Designing an antibody Fv against an Acinetobacter regulator of ribonuclease activity B domain-containing protein

Target sequence: MQNEIDEASTLNTLNRMSNAGLDLTQPRLFDFQLWLPNQGAAIQISQEVFNMGFKASIYQDDEDRSWTCECSKVIIPSFENVIEIERKLHFLAQSYDGYSDGFGTMG

Starting Fv, numbered sequentially along each of its heavy (HC) and light (LC) chains: VH: QVQLQQSGSELVRPGASVKLSCKASGYTFTSYPMHWVKQRPGQGLEWIGTIFTRIGRTYYDEKFKNKATLTVDTSSSTAFMQLSSLTSEDSAVYFCTRPSFGEDGDYFFAYWGQGTLVTVSA VL: QAVVTQESALTTSPGETVTLTCRSSTGAVADDHFVNWVQEKPDHFFTGLIGDATNRVPGVPARFSGSLIGHKAALTITGAQTEDESVYFCALLGPKNIVFGGGTKLTVL

Computed backbone of the complex, before any changes:
């Protein structure tokens, strides 16, 4: 499991978004994914992330029985903001034996 | 059927502490957090705090962080709230309440206990 | 700290449409407040009505609807009934807490 956020990967992802025409200086709805080992963990963390202003949904992976919590929030997606969010979510997820598993946006 | 059964009323003296309980049944206790809410006449409802029962992490409204302590006993599916250094301002009915979740939305306060009356008398 | 304000009391009649409102001292009530509405009946009998601003808790009668209108949250009862006489609270998720309104006593005469 990853113990820290891969900053180079995050920067590369944001650069690809910018090169594809996304204006990263404006508020955008971003989704952050958390991997959780079981349903109880996924339910609890989905409720805990409301304290960070996220709306959350959970689903189970059909193949390996793990769970994902998708955390959505409108943010200005600068590198600094995204990294700070990823670190906070990762710290939260580690309490449930989970980890931060990427992010995205529509558009 | 989800049920939250709270402990009986308390008559206590100023300066004392009291520990209230909320026994849960009809669901997996460690799958849902538990909220605690205070009701005084004329002041409506106040959220006190939330305990995330799987890991024991707690969040408190600033007004209550030096007043209330939330704990759980997962083996008995029971949530507890201790109130310390009681004053007349702590006389109220206290509720535990559990969220629910569905595809169509999230409900923070879907299931409620019956309330525990605490009376602090000089 | 946010103060959430509701009408203290409203009176309606059976069959009428009544709207209760919920506003925040810190600004507009929006989707990221995850508005909830709760009903209190006599003897401290609480039930959830609405979550996520608009979604009816399963089993809640269709005459109850929630919305975000302008800068406020609203609970509308279309065709009020005598059993709807209750106290109604809204709750908003703030940055570090959950904030209830003061409650609206609805009288149905």
């Amino acid at each position: 499991m990853q113990n820290e956020i891969d900053e180079a990967s995050t920067l590369n992802t944001l650069n690809r978004m910018s090169n594809a025409g996304l204006d990263l200086t404006q508020p955008r709805l971003f989704d952050f994914q958390l991997w959780l080992p079981n349903q109880g963990a996924a339910i609890q963390i989905s409720q805990e992330v409301f304290n960070m202003g996220f709306k959350a949904s959970i689903y189970q992976d059909d193949e390996d029985r793990s769970w994902t919590c998708e955390c959505s929030k409108v943010i200005i997606p600068s590198f600094e903001n995204v990294i700070e969010i990823e670190r906070k979510l990762h710290f939260l997820a580690q309490s449930y034996d989970g980890y931060s598993d990427g992010f995205g946006t529509m558009g | 059927q989800v049920q939250l059964q709270q402990s009986g009323s308390e008559l206590v003296r100023p300066g004392a502490s009291v520990k209230l309980s909320c026994k849960a049944s009809g669901y997996t206790f460690t799958s849902y957090p538990m909220h605690w809410v205070k009701q005084r006449p004329g002041q409506g409802l106040e959220w006190i705090g939330t305990i995330f029962t799987r890991i024991g992490r707690t969040y408190y409204d600033e007004k209550f962080k030096n007043k209330a302590t939330l704990t759980v006993d997962t083996s008995s599916s029971t949530a507890f709230m201790q109130l310390s250094s009681l004053t007349s301002e702590d006389s109220a009915v206290y509720f535990c309440t559990r969220p629910s979740f569905g595809e169509d939305g999230d409900y923070f306060f879907a299931y409620w206990g019956q309330g525990t009356l605490v009376t602090v008398s000089a | 700290q946010a103060v959430v304000t509701q009408e203290s009391a409203l009176t309606t009649s059976p069959g009428e449409t009544v709207t209760l409102t919920c506003r925040s001292s810190t600004g507009a009530v929006a989707d990221d407040h995850f508005v909830n509405w709760v009903q209190e009946k006599p003897d401290h009998f609480f039930t959830g009505l609405i979550g996520d601003a608009t979604n009816r808790v399963p089993g809640v009668p269709a005459r109850f609807s929630g919305s975000l209108i302008g800068h406020k949250a609203a609970l509308t009862i279309t065709g009020a009934q005598t059993e709807d006489e209750s106290v109604y609270f809204c709750a908003l998720l703030g940055p570090k807490n959950i904030v209830f309104g003061g409650g609206t006593k609805l009288t149905v005469l």

Every structure and outcome here comes from computer prediction, with nothing measured in a lab.

1. What happens when the starting design, the first baseline, takes HC F52H and HC R57M? Prediction: it ranks far lower. HC F52 packs against target Q44, Q47 and E48, while HC R57 forms a salt bridge with target E48 and a hydrogen bond to S95. In a shifted pose, histidine meets target E48 and Y96, and methionine only F91. Losing both the broad ring and the charge pair plausibly unseats the loop.

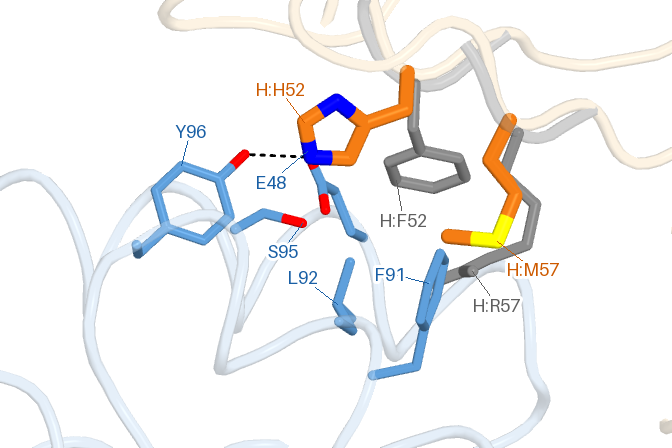
HC F52H and HC R57M near target E48, F91 and Y96, with the old binder laid onto the new pose (old side chains gray, new orange, target blue). In every panel, a dashed line is a polar contact in that particular model; the text goes by what most predictions agree on, which may be fewer bonds.

2. How do HC R54Y and HC Y59H fare? Prediction: the variant is expected to be a weaker binder. Tyrosine keeps arginine's contacts with target N38, G40, A41, Q44 and Y96. The shorter HC H59 hydrogen-bonds to target N51 but gives up tyrosine's hydrogen bond and packing with E48, which may explain the drop.

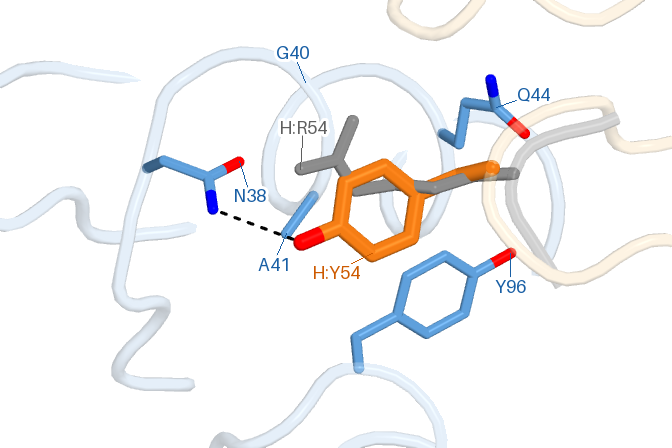
HC R54Y beside target N38, G40, A41, Q44 and Y96.

3. What about HC I55F with LC P95Q? Prediction: this is a much poorer predicted binder. HC 55 still rests on target S95 and Y96, and LC 95 still only grazes target N51. However, HC F52, T53 and R54 each lose a contact with target Q44, suggesting that the bulkier ring displaces their loop.

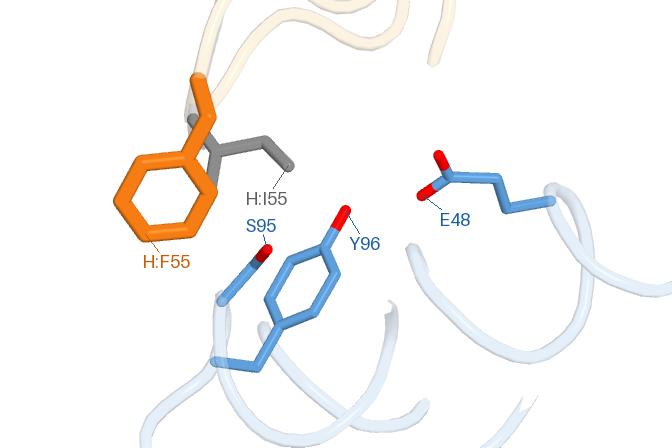
HC I55F beside target E48, S95 and Y96.

4. What follows from HC S31T and HC T53Q? Prediction: the pair comes out far behind. HC 31 brushes target G40, I43 and Q44 as before. HC T53 makes two hydrogen bonds with target Q44, one involving backbone, whereas glutamine hardly reaches it. A short hydroxyl side chain seems to suit this spot.

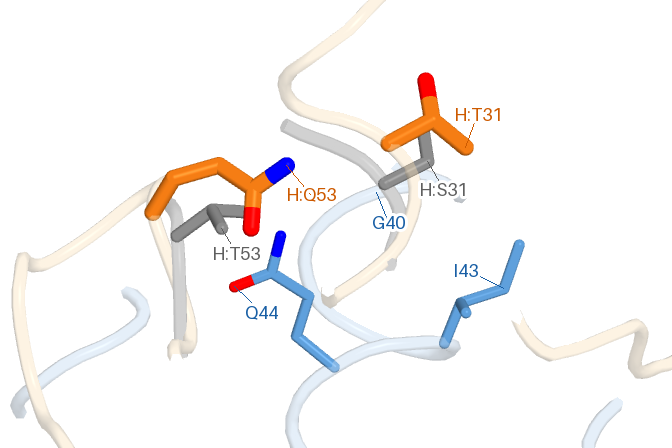
HC S31T and HC T53Q near target G40, I43 and Q44.

5. How does the design respond to HC T53Y and LC F34Y? Prediction: it ranks far lower. The model cannot place the variant reliably, so new contacts are unknown. In the baseline, HC T53 bonds to target Q44 and LC F34 lies against target F50 and K55. A large side chain at HC 53 is again a suspect, though either substitution could be responsible.

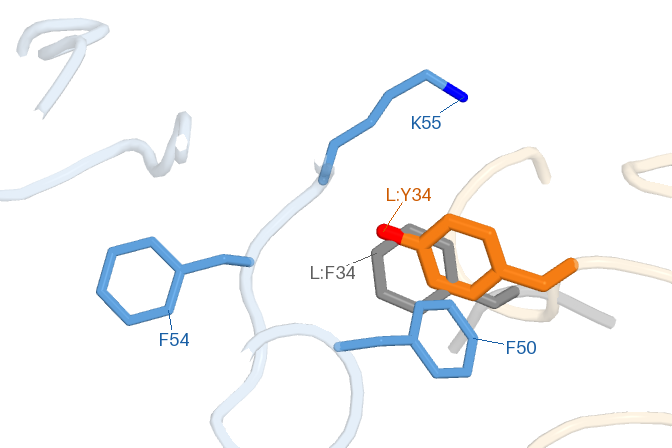
LC F34Y with target F50, F54 and K55.

6. What do HC T30V and HC F101Y do? Prediction: the design ranks about level, and the baseline stays. Valine retains the hydrogen bond from HC 30 to target Q44, which involves backbone. Tyrosine keeps phenylalanine's packing on target I43, adding packing on I58 and a hydrogen bond to Q39. These extra contacts bring no apparent benefit.

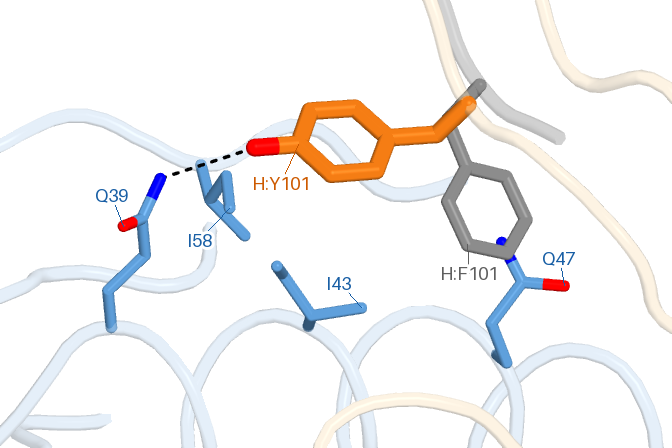
HC F101Y among target Q39, I43, Q47 and I58.

7. Where do HC S31D and HC F101P leave the design? Prediction: it is expected to be a stronger binder and becomes the baseline. Aspartate packs against target G40, which serine only skims. HC 101 trades target I43 for Q47, and HC P99 also settles onto that glutamine, although HC D106 leaves target F50. Proline may stiffen CDR-H3 usefully, but the two substitutions' shares cannot be separated.

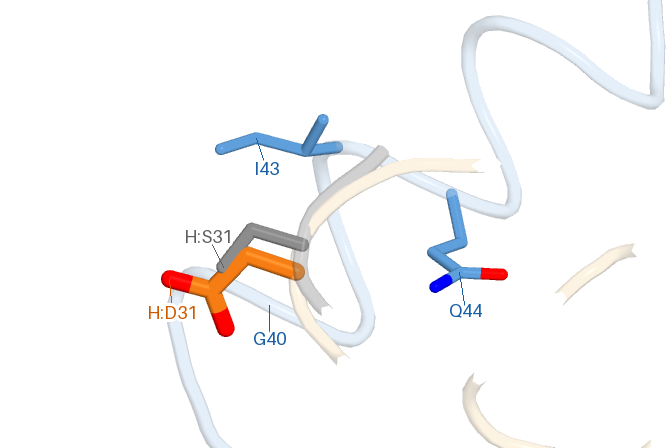
HC S31D near target G40, I43 and Q44.

8. What is the effect of HC F52D and HC P99K? Prediction: the variant is predicted to bind far worse. No dependable pose emerges. Both original residues pack on target Q47, and both replacements are charged. Aspartate may also be repelled by target E48, which the HC F52 ring normally contacts.

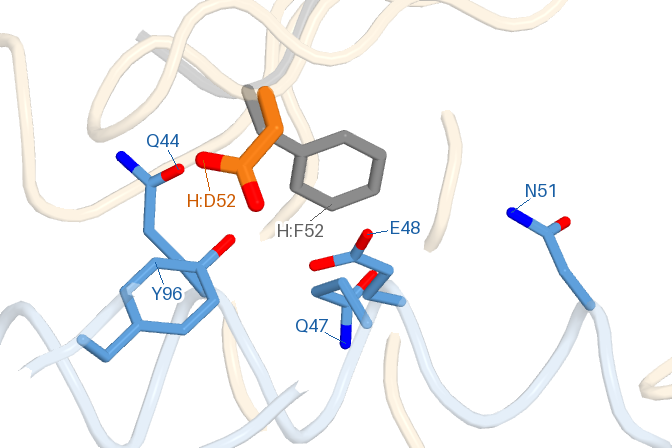
HC F52D laid onto the baseline pose near target Q44, Q47 and E48.

9. How do HC P33S and LC D52E compare with the baseline? Prediction: they come out behind. Glutamate preserves the salt bridge from LC 52 to target K55. Serine exchanges proline's packing on target Q47 for a hydrogen bond involving backbone, and HC D31 loses target G40. The rigid ring may be worth more than the polar contact.

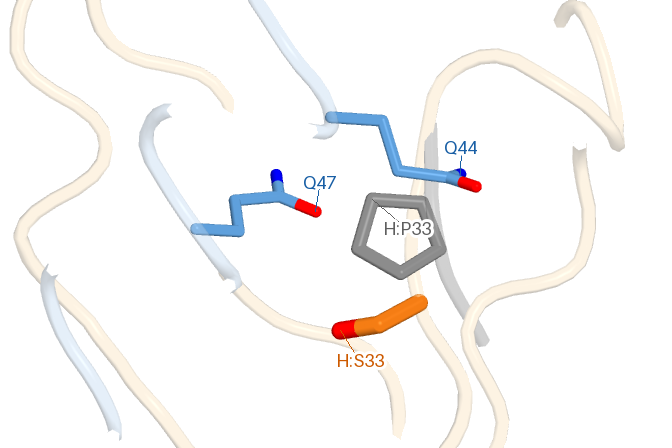
HC P33S beside target Q44 and Q47.

10. What comes of HC F108N and LC F34V? Prediction: the rank is essentially unchanged, so the baseline stands. Both phenylalanines pack on target F50. Asparagine makes no lasting contact, while valine keeps F50 but loses target K55. HC Y107 now packs against target Q47 and F50, perhaps compensating.

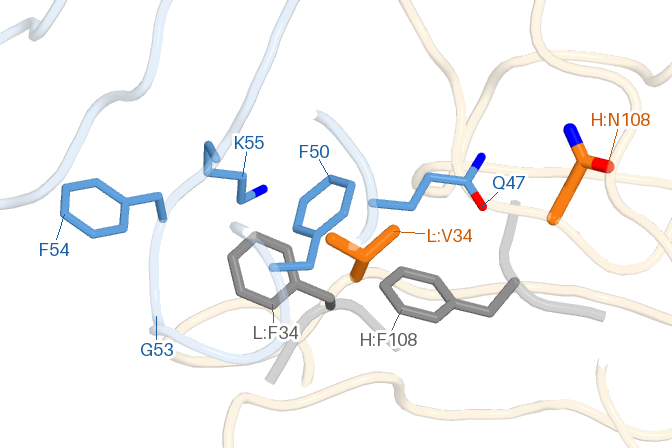
HC F108N and LC F34V around target Q47, F50 and K55.

11. What if the substitutions are HC P101A and HC F108Y? Prediction: the variant ties with the baseline, which is retained. Tyrosine packs on target F50 just as phenylalanine does. Alanine only brushes target I43 and Q47, so proline's packing on Q47 appears dispensable here.

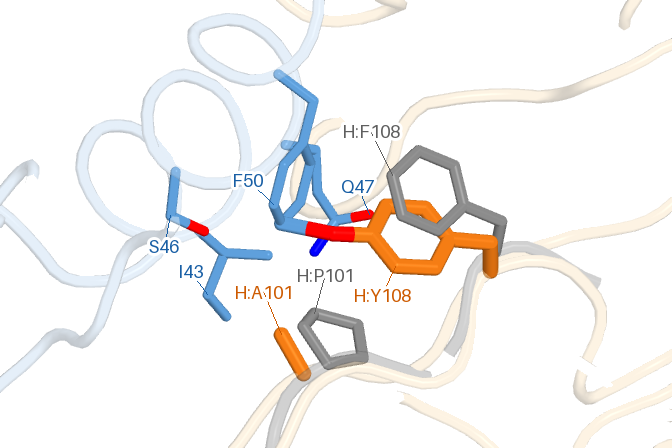
HC P101A and HC F108Y near target I43, Q47 and F50.

12. How does HC P33T do alongside LC F34V? Prediction: the design ranks much lower. Valine again keeps target F50 and loses K55, a change tolerated in step 10, so suspicion falls on HC 33. Threonine retains the packing on target Q47 and adds a hydrogen bond, so contacts do not explain the fall. As in step 9, proline may be needed to shape CDR-H1.

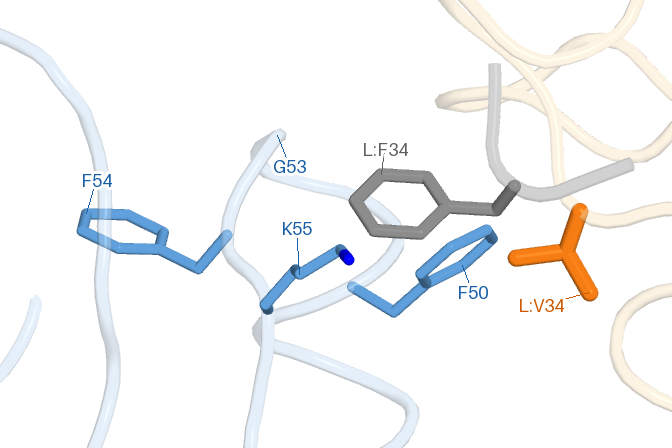
LC F34V beside target F50, G53, F54 and K55.

13. What results from HC F52R and HC F108E? Prediction: this is a far poorer predicted binder. Its pose is too uncertain to show contacts. Charges replace the rings that lie on target Q44, Q47 and E48 (HC 52) and target F50 (HC 108). Arginine could in principle pair with target E48, but may fit poorly where a flat ring sits.

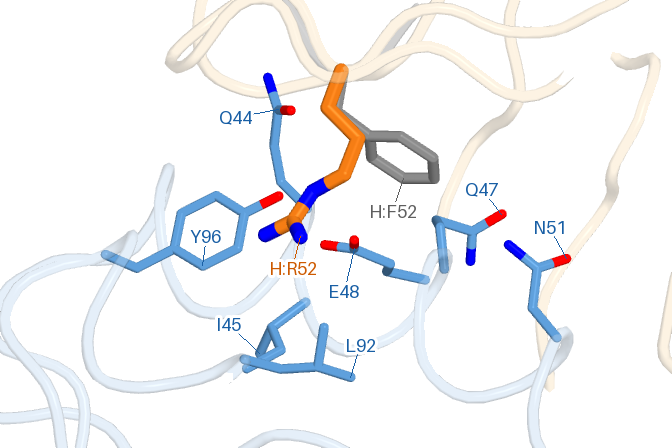
HC F52R laid onto the baseline pose near target Q44, Q47, E48 and Y96.

14. What changes with HC I55V and LC K96G? Prediction: the design is predicted to bind better and takes over as the baseline. Valine keeps isoleucine's packing on target S95 and Y96, and HC P101 gains target I43. Glycine grazes target N51, where lysine has no stable contact. Trimming bulk may let the Fv seat more snugly, though neither substitution is tested alone.

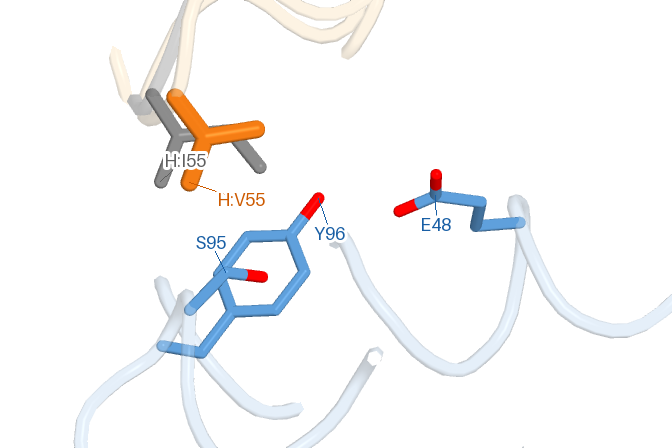
HC I55V beside target E48, S95 and Y96.

15. How do HC F52L and HC F108M perform? Prediction: they come out far behind. Leucine meets the same target Q44, Q47 and E48, but HC R54 loses packing on target A41 and Q44, and HC P99 on Q47. Methionine leaves target F50 and merely skims Q47. Since step 10 tolerates losing the HC 108 ring, the likelier cause is that leucine cannot match phenylalanine's shape at HC 52.

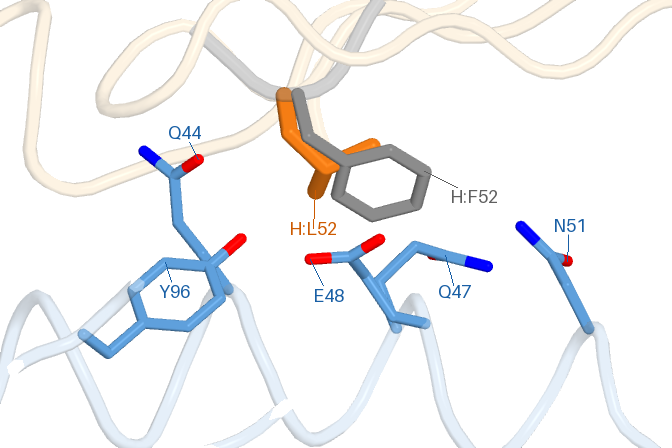
HC F52L among target Q44, Q47, E48 and Y96.

16. What happens with HC F52N and HC F108Y? Prediction: the variant is expected to be a much weaker binder. Asparagine swaps the ring's packing for hydrogen bonds to target E48 and Y96. HC T53 loses its backbone bond with target Q44, HC V55 lifts off target S95 and Y96, and HC Y108 no longer holds target F50. HC F108Y is tolerated in step 11, which again points to HC 52.

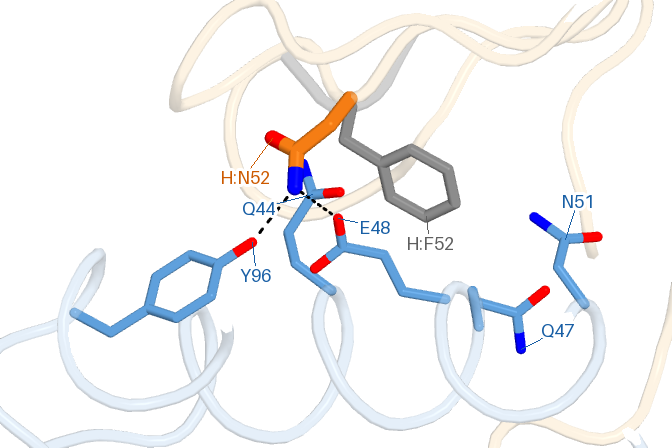
HC F52N among target Q44, Q47, E48 and Y96.

The best design is the step 14 baseline, carrying HC S31D, HC I55V, HC F101P and LC K96G. It ranks higher than the start, and its interface is modelled with confidence.

Final sequence: VH: QVQLQQSGSELVRPGASVKLSCKASGYTFTDYPMHWVKQRPGQGLEWIGTIFTRVGRTYYDEKFKNKATLTVDTSSSTAFMQLSSLTSEDSAVYFCTRPSPGEDGDYFFAYWGQGTLVTVSA VL: QAVVTQESALTTSPGETVTLTCRSSTGAVADDHFVNWVQEKPDHFFTGLIGDATNRVPGVPARFSGSLIGHKAALTITGAQTEDESVYFCALLGPGNIVFGGGTKLTVL

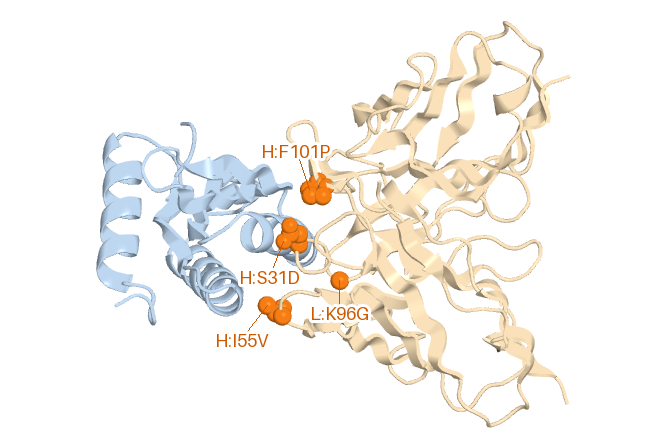
The whole final complex, with the target pale blue, the binder pale orange and side chains that differ from the start as orange spheres.

For this target, the predictions favor a binder that grips the helix bearing target Q44, Q47 and E48 with CDR-H1 and CDR-H2. They favor phenylalanine at HC 52 lying across those residues, threonine at HC 53 hydrogen-bonding to target Q44, and proline at HC 33 against target Q47. HC R57 and HC Y59 supply a positive charge and a hydroxyl for target E48, while a compact hydrophobic residue at HC 55 suits target S95 and Y96. Aspartate at HC 31 and glycine at LC 96 accompany the predicted gains. HC 101, HC 108 and LC 34 allow more variety, with packing on target F50 maintained by one residue or another.

Because substitutions come in pairs, each positional preference is an inference. On that basis, avoid replacing HC F52, adding bulk at HC 53 or HC 55, and trading HC P33 for an extra hydrogen bond.